# Side-chain substitutions in a helical minibinder against Mediator subunit 28

Target, Mediator of RNA polymerase II transcription subunit 28 from Digenea: MDEDEEVFSALETQLDNIFMVLSSTGSSDSGLSESQHGLNDKHMASFLDACRKMDSWFIKKRLALSTYCQDYALKEEIDALNAECARKEKLAQELKMRIEDYSKSIEVIVDQFTKDMPFLD

Starting minibinder, 73 residues: GPMTKQEKYERAFDRYERLLRSRSRLVRVQRRMRRRADAGDDDVREEDAEEFREVLDELGEQFAAARRAVQAL

Co-folded model of the target and the binder:
Amino acid sequence: MDEDEEVFSALETQLDNIFMVLSSTGSSDSGLSESQHGLNDKHMASFLDACRKMDSWFIKKRLALSTYCQDYALKEEIDALNAECARKEKLAQELKMRIEDYSKSIEVIVDQFTKDMPFLD
Amino acid sequence: GPMTKQEKYERAFDRYERLLRSRSRLVRVQRRMRRRADAGDDDVREEDAEEFREVLDELGEQFAAARRAVQAL
């Protein structure tokens, strides 16, 4: 609880800092100041640092969940592999049917050619 | 029935991914603002500042949603 809240509080603080800077520099006299450029870069860097810490927190939680629910993760992987196998089987069957159709068409052409030219036996 | 521990985490991950997309938008806008300022293009400064504020407001909403989802864990 305390560690979880600390990660979100740190990010919230950085968001609030950016909001406060934008509000104070949104006036017309400060719209072109060098401090706005430098302050935005500094606050963006601090914000992204807080985001990186939250990324680490979520990665830890996802790993812990994966460890806890290994059977569920395996089931999802099996389901994904079965779906891929089904797609490949369907494609293979379609290709097989096309090859069979070509073979039948060739056989008809050859039979017709042989019938038209029986002396070529 | 009640949400499982896994279902609660998946909702929190979904909210976090939305937050990440808003973060990416904010970074893109800030980088564009910096490039235009460095190039001396003052004509679009007000428009850029307004877009940055709008994206920042959206990010705040996504952050609040992500925080609520994590608190439900």

The site was a helical surface on the target, with a hydrophobic stretch including F8, L11, L15, I18, F19, F47, M54 and F58, and charged groups such as E5, E12, D41, D55 and R62. The binder's first helix ran along the target from D41 to C69, while its second lay mostly against E5 to L22. All structures and effects described here are a model's predictions, plausible but untested by experiment.

Each step was compared with the parent sequence, meaning the best design up to that point.

## Step 1: E10→M, L59→W and F63→I

This variant was predicted to bind far more weakly than the parent sequence. Binder L59 had rested on target L15 and F47, and binder F63 on target F8, L11, E12 and L15, while binder E10 had no steady partner. Afterwards the binder could not be placed reliably. The tryptophan may have crowded the interface, but the substitutions could not be judged separately.

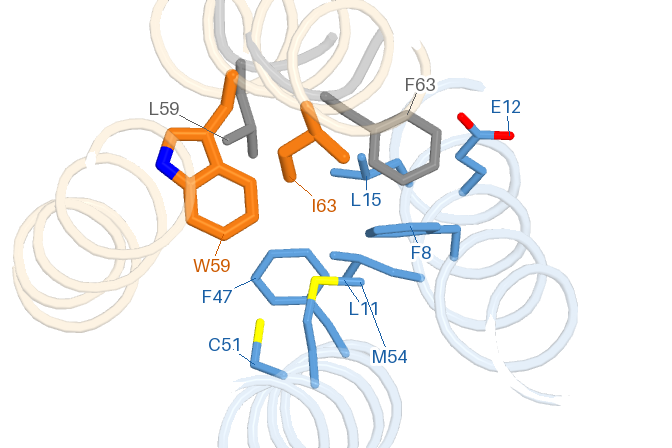
Binder L59→W and F63→I near target F8, L11, L15 and F47, with old side chains gray, new ones orange and target residues blue. These views use one predicted model apiece and draw its polar contacts as dashes; some don't hold up in repeat predictions, and the text doesn't count them.

## Step 2: L56→W

The modelled grip of the L56→W variant loosened sharply. The leucine had fitted against target I18 and F19, and with tryptophan no dependable binding mode emerged. The indole was probably too large for that space.

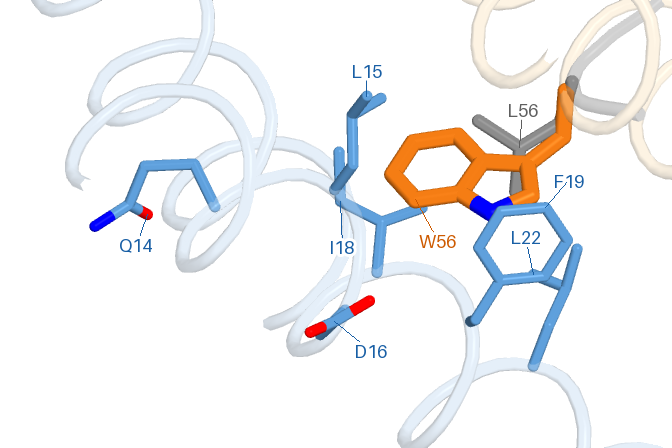
Binder L56→W, laid onto the parent's pose, beside target L15, I18, F19 and L22.

## Step 3: F63→L

For the F63→L variant, the predicted affinity held steady. Leucine kept target F8, L11 and E12 and exchanged L15 for M54, suggesting that an aromatic ring was not essential here. The parent sequence kept its phenylalanine.

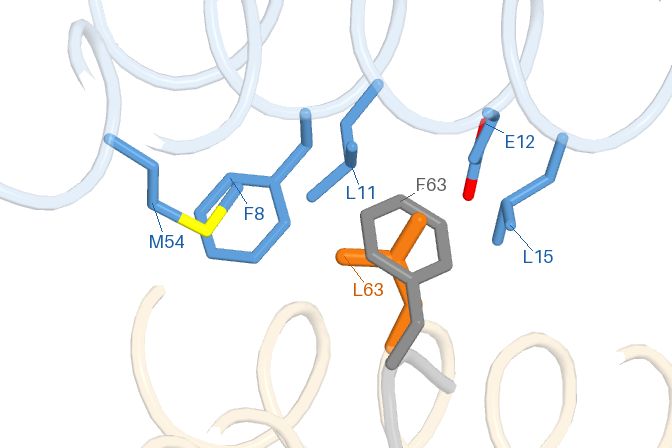
Binder F63→L among target F8, L11, E12, L15 and M54.

## Step 4: F13→Y, Q30→R and R34→K

These first-helix substitutions left computed binding about as it was, and were not kept. Binder R30 replaced a hydrogen bond to target D41 with a salt bridge and reached the backbone of target L39, while binder K34 preserved the existing bridge to D41. Binder Y13 retained target F58 but lost K61, R62 and L65. Gains and losses may have cancelled, or each may have mattered little.

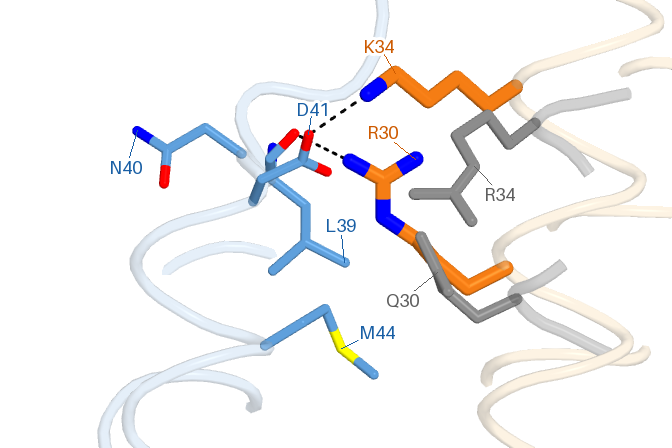
Binder Q30→R and R34→K near target L39, D41 and M44.

## Step 5: R67→N

Predicted binding deteriorated severely after R67→N. The arginine had formed salt bridges with target E5 and E12, hydrogen-bonded to S9 and leaned on F8. The variant had no trustworthy pose, presumably because a short, neutral asparagine could neither span those acidic groups nor complement their charge.

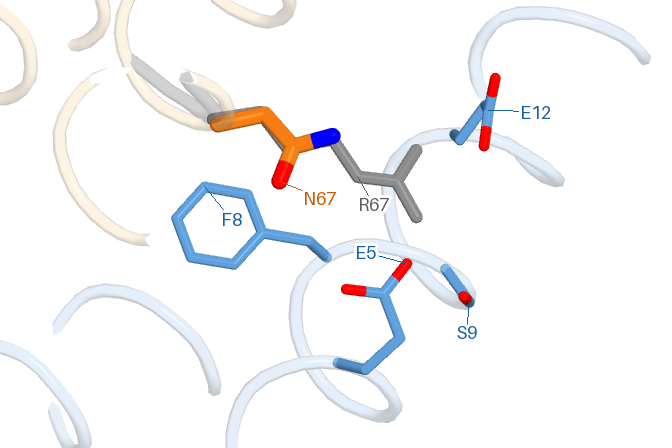
Binder R67→N, laid onto the parent's pose, with target E5, F8, S9 and E12.

## Step 6: Y16→L, L26→F and R53→Y

This variant was expected to bind more weakly than the parent sequence. It also docked differently. Binder residue 16 moved from target M54, D55 and F58 to L15, residue 26 from target M44 to W57 and K61, and residue 53 from target L22 to L65. The added hydrophobic surface may have encouraged another arrangement, though no single substitution could be blamed.

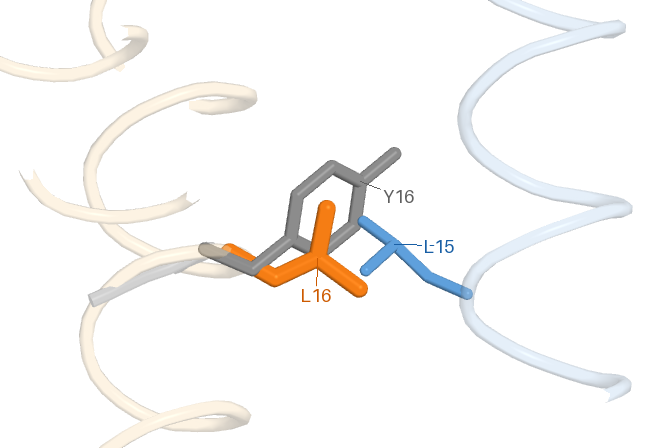
Binder Y16→L beside target L15, with the old binder laid onto the new pose.

## Step 7: L56→N, L59→M and Q71→N

The variant's predicted grip on the target loosened. Binder N56 still touched target F19 but lost I18, whereas binder M59 kept the leucine's partners, target L15 and F47. Binder residue 71 gave up only a glancing contact with target E5. A polar amide on the hydrophobic patch facing position 56 seemed the likeliest cost, although it was not tested alone.

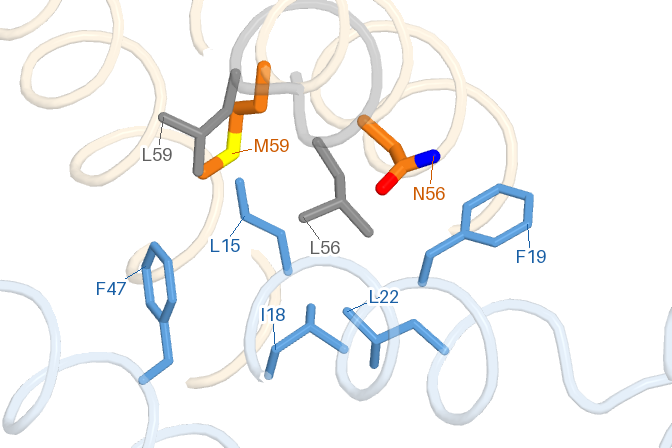
Binder L56→N and L59→M against target L15, I18, F19 and F47.

## Step 8: F13→Y

With F13→Y alone, the computed affinity was essentially unchanged. As in step 4, tyrosine stayed on target F58 and let go of K61, R62 and L65. Nearby, binder Y9 picked up target F58 and R62, which may have compensated. The starting design remained the parent sequence.

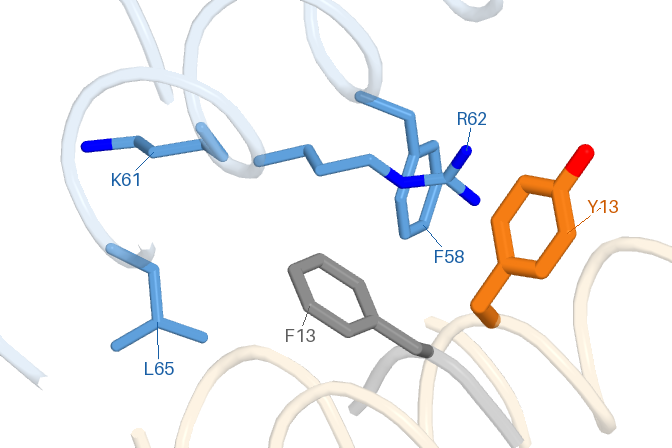
Binder F13→Y with target F58, K61, R62 and L65.

## Step 9: K5→P, Y16→E and A49→R

Together, these substitutions in the binder strengthened predicted binding, and the variant became the parent sequence. Binder Y16 had hydrogen-bonded to target D55 and lain against M54 and F58. Glutamate kept F58 and formed a salt bridge with target R62, although it sat close to the like charge of D55. Binder P5 settled against target Y68, which the lysine had only grazed, and binder R49 brushed target T25 and H37, where alanine had made no steady contact. The new salt bridge was a plausible contributor, but was not isolated.

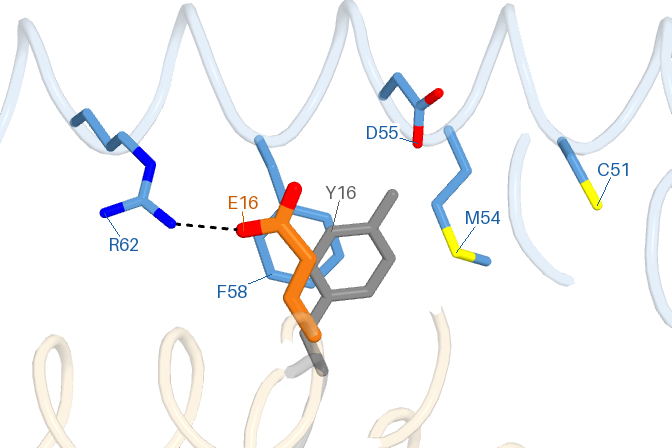
Binder Y16→E near target M54, D55, F58 and R62.

## Step 10: F13→H

Modelled binding of the target deteriorated greatly after F13→H. Phenylalanine had lain against target F58, K61 and R62, and the histidine variant could not be docked with confidence. Since tyrosine had been tolerated, the position seemed to need a larger, more hydrophobic ring than imidazole.

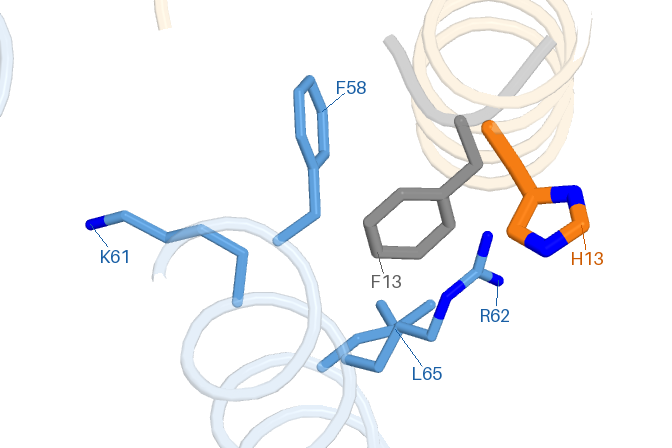
Binder F13→H, laid onto the parent's pose, with target F58, K61, R62 and L65.

## Step 11: V27→I

The V27→I variant was predicted to show weaker binding than the parent sequence. Valine and isoleucine both rested on target L48, so the contacts did not explain the loss.

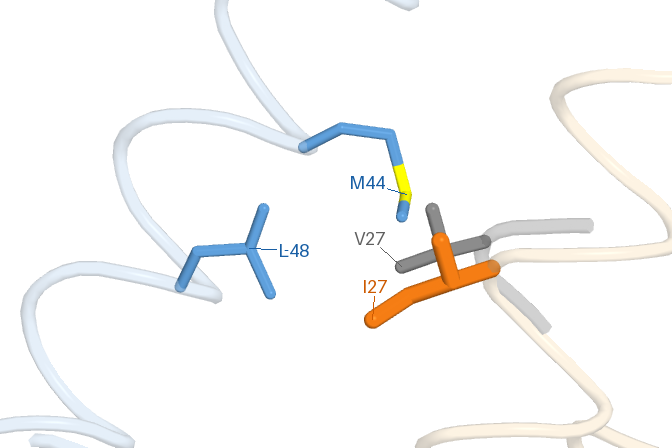
Binder V27→I beside target M44 and L48.

## Step 12: Y9→F

The computed grip of the Y9→F variant neither tightened nor loosened. Without its hydroxyl, the ring kept target L65 and lost K61, and elsewhere binder R53 left target L22. The hydroxyl appeared dispensable, but the substitution was not adopted at this step.

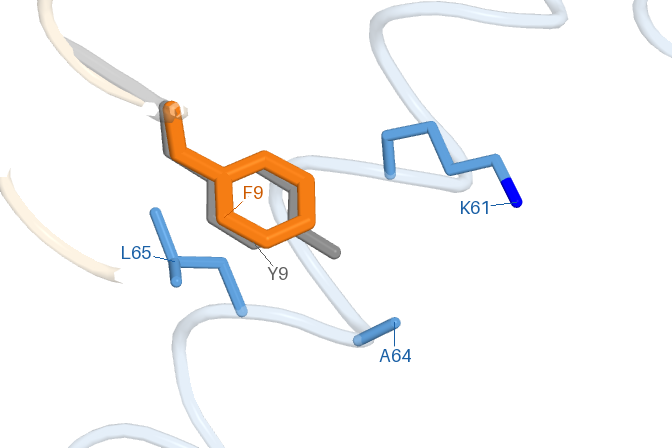
Binder Y9→F near target K61, A64 and L65.

## Step 13: P5→K

For the P5→K reversion, the expected affinity held steady. Lysine lay against target Y68, as proline had. This suggested that the gain in step 9 came from Y16→E, A49→R or both. Proline stayed in the parent sequence.

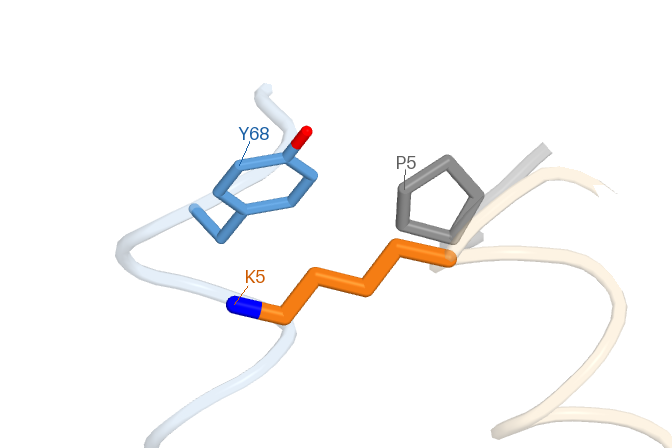
Binder P5→K beside target Y68.

## Step 14: F13→Q, E16→R and R67→N

These substitutions across both binder helices drastically weakened predicted binding, leaving no credible pose. They removed the ring at position 13 that met target F58, the glutamate paired with target R62, and the arginine that held target F8, S9 and E12. R67→N had been very damaging alone in step 5 and might have sufficed here, so little could be concluded about arginine at binder position 16.

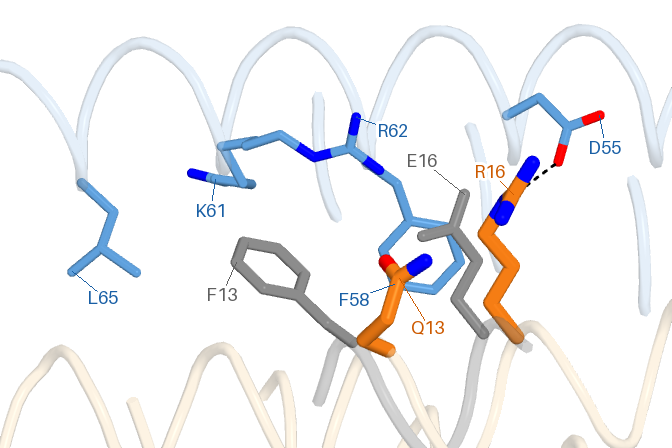
Binder F13→Q and E16→R near target D55, F58, K61 and R62.

## Step 15: R67→G

Binding after R67→G deteriorated steeply in the model. Glycine left no side chain to meet target F8, S9 or E12, and the binder's placement became uncertain. Glycine can also destabilize a helix, but the similar result with asparagine pointed to loss of the arginine as the common cause.

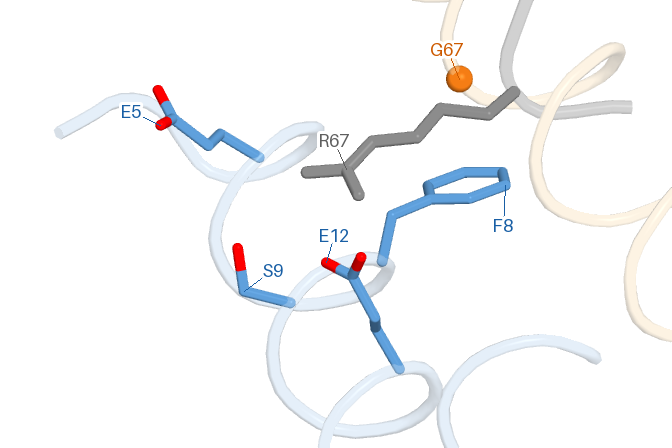
Binder R67→G, laid onto the parent's pose, with target E5, F8, S9 and E12.

## Step 16: L19→F

The L19→F variant was predicted to bind more strongly than the parent sequence, and replaced it. Binder L19 had scarcely reached target M54, whereas phenylalanine nestled against target L11, C51 and M54. The larger ring probably filled underused hydrophobic space. That apparently outweighed the contacts lost between binder L26 and target F47 and between binder F52 and target M44.

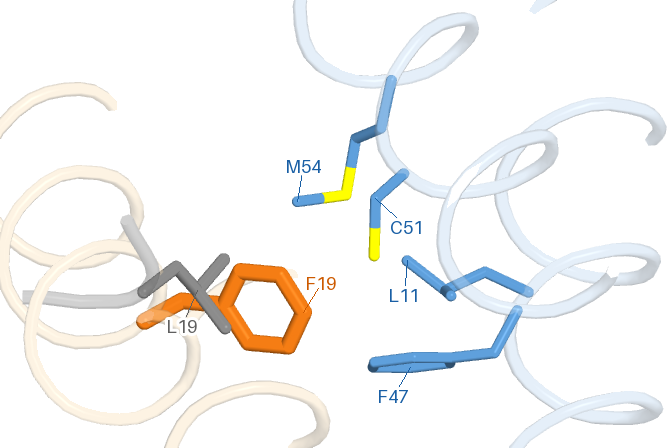
Binder L19→F among target L11, F47, C51 and M54.

## Step 17: Y9→F, E16→K and G60→F

The modelled grip of this variant tightened, and all three substitutions were carried forward. Binder F60 covered target L15 and F19, where glycine had made no steady contact. Binder K16 gave up the salt bridge to target R62 for one to D55, turning a likely repulsion into an attraction while keeping F58. However, binder E17 now lay close to that same aspartate. Binder F9 added target F58 and R62 to K61 and L65.

Y9→F alone had been neutral in an earlier parent, so positions 16 and 60 were the likelier sources of the gain, though their shares were unresolved.

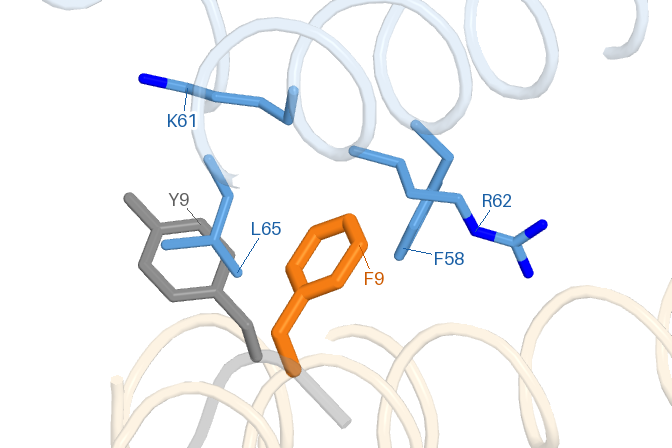
Binder Y9→F with target F58, K61, R62 and L65.

## Step 18: R34→Y, A37→N and F60→W

Predicted binding remained comparable after these substitutions, and they were not kept. Binder W60 held target L15 and F19 and extended to E12 and D16. Binder Y34 lost the arginine's contact with target H37 and its salt bridge to D41, merely skimming target G38 and L39. Binder residue 37 had no steady partner before or after. The broader ring may have offset the lost bridge, or neither change may have counted for much.

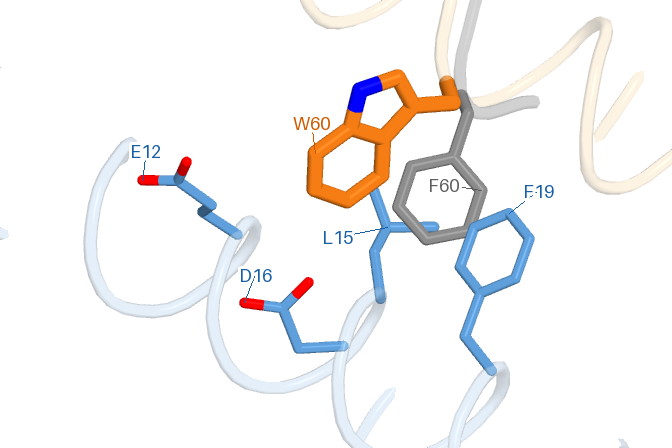
Binder F60→W against target E12, L15, D16 and F19.

## The resulting design

The best design overall came from step 17: GPMTPQEKFERAFDRKERFLRSRSRLVRVQRRMRRRADAGDDDVREEDREEFREVLDELFEQFAAARRAVQAL

It differed from the start by K5→P, Y9→F, Y16→K, L19→F, A49→R and G60→F. Its predicted binding was far stronger than the starting design's, and its interface was modelled with confidence.

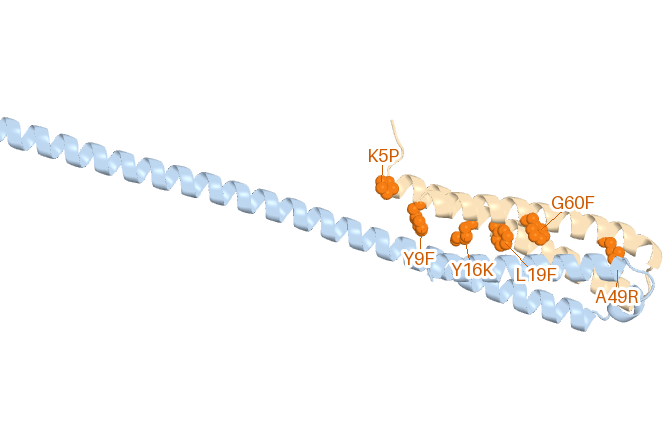
The whole final complex, with the target pale blue, the binder pale orange and side chains that differ from the start as orange spheres.

## What this target wants from a binder

The predictions favored a broad hydrophobic face with carefully sized side chains. On the first helix, that meant phenylalanine at binder position 19, facing target L11, C51 and M54, and phenylalanine or tyrosine at binder positions 9 and 13, along the target stretch from F58 to L65. On the second helix, it meant leucine at 56 against target I18 and F19, and phenylalanine or leucine at 63 against target F8 and L11. An aromatic ring at binder position 60 suited target L15 and F19, though it was only tried alongside other substitutions.

Among charged residues, the predictions most clearly favored binder R67, whose long, positive side chain reached target E5, S9 and E12. Binder position 16 lay between opposite charges, and improved designs carried either glutamate paired with target R62 or, in the best one, lysine paired with target D55. The salt bridge from binder position 34 to target D41 appeared more negotiable.

The changes to avoid, by these predictions, were trading binder R67 for a short neutral residue, placing histidine at 13, forcing tryptophan into 56 and enlarging V27 to isoleucine. Polar amides at binder positions 13 and 56, and tryptophan at 59, were also suspect, but only on the evidence of combined substitutions.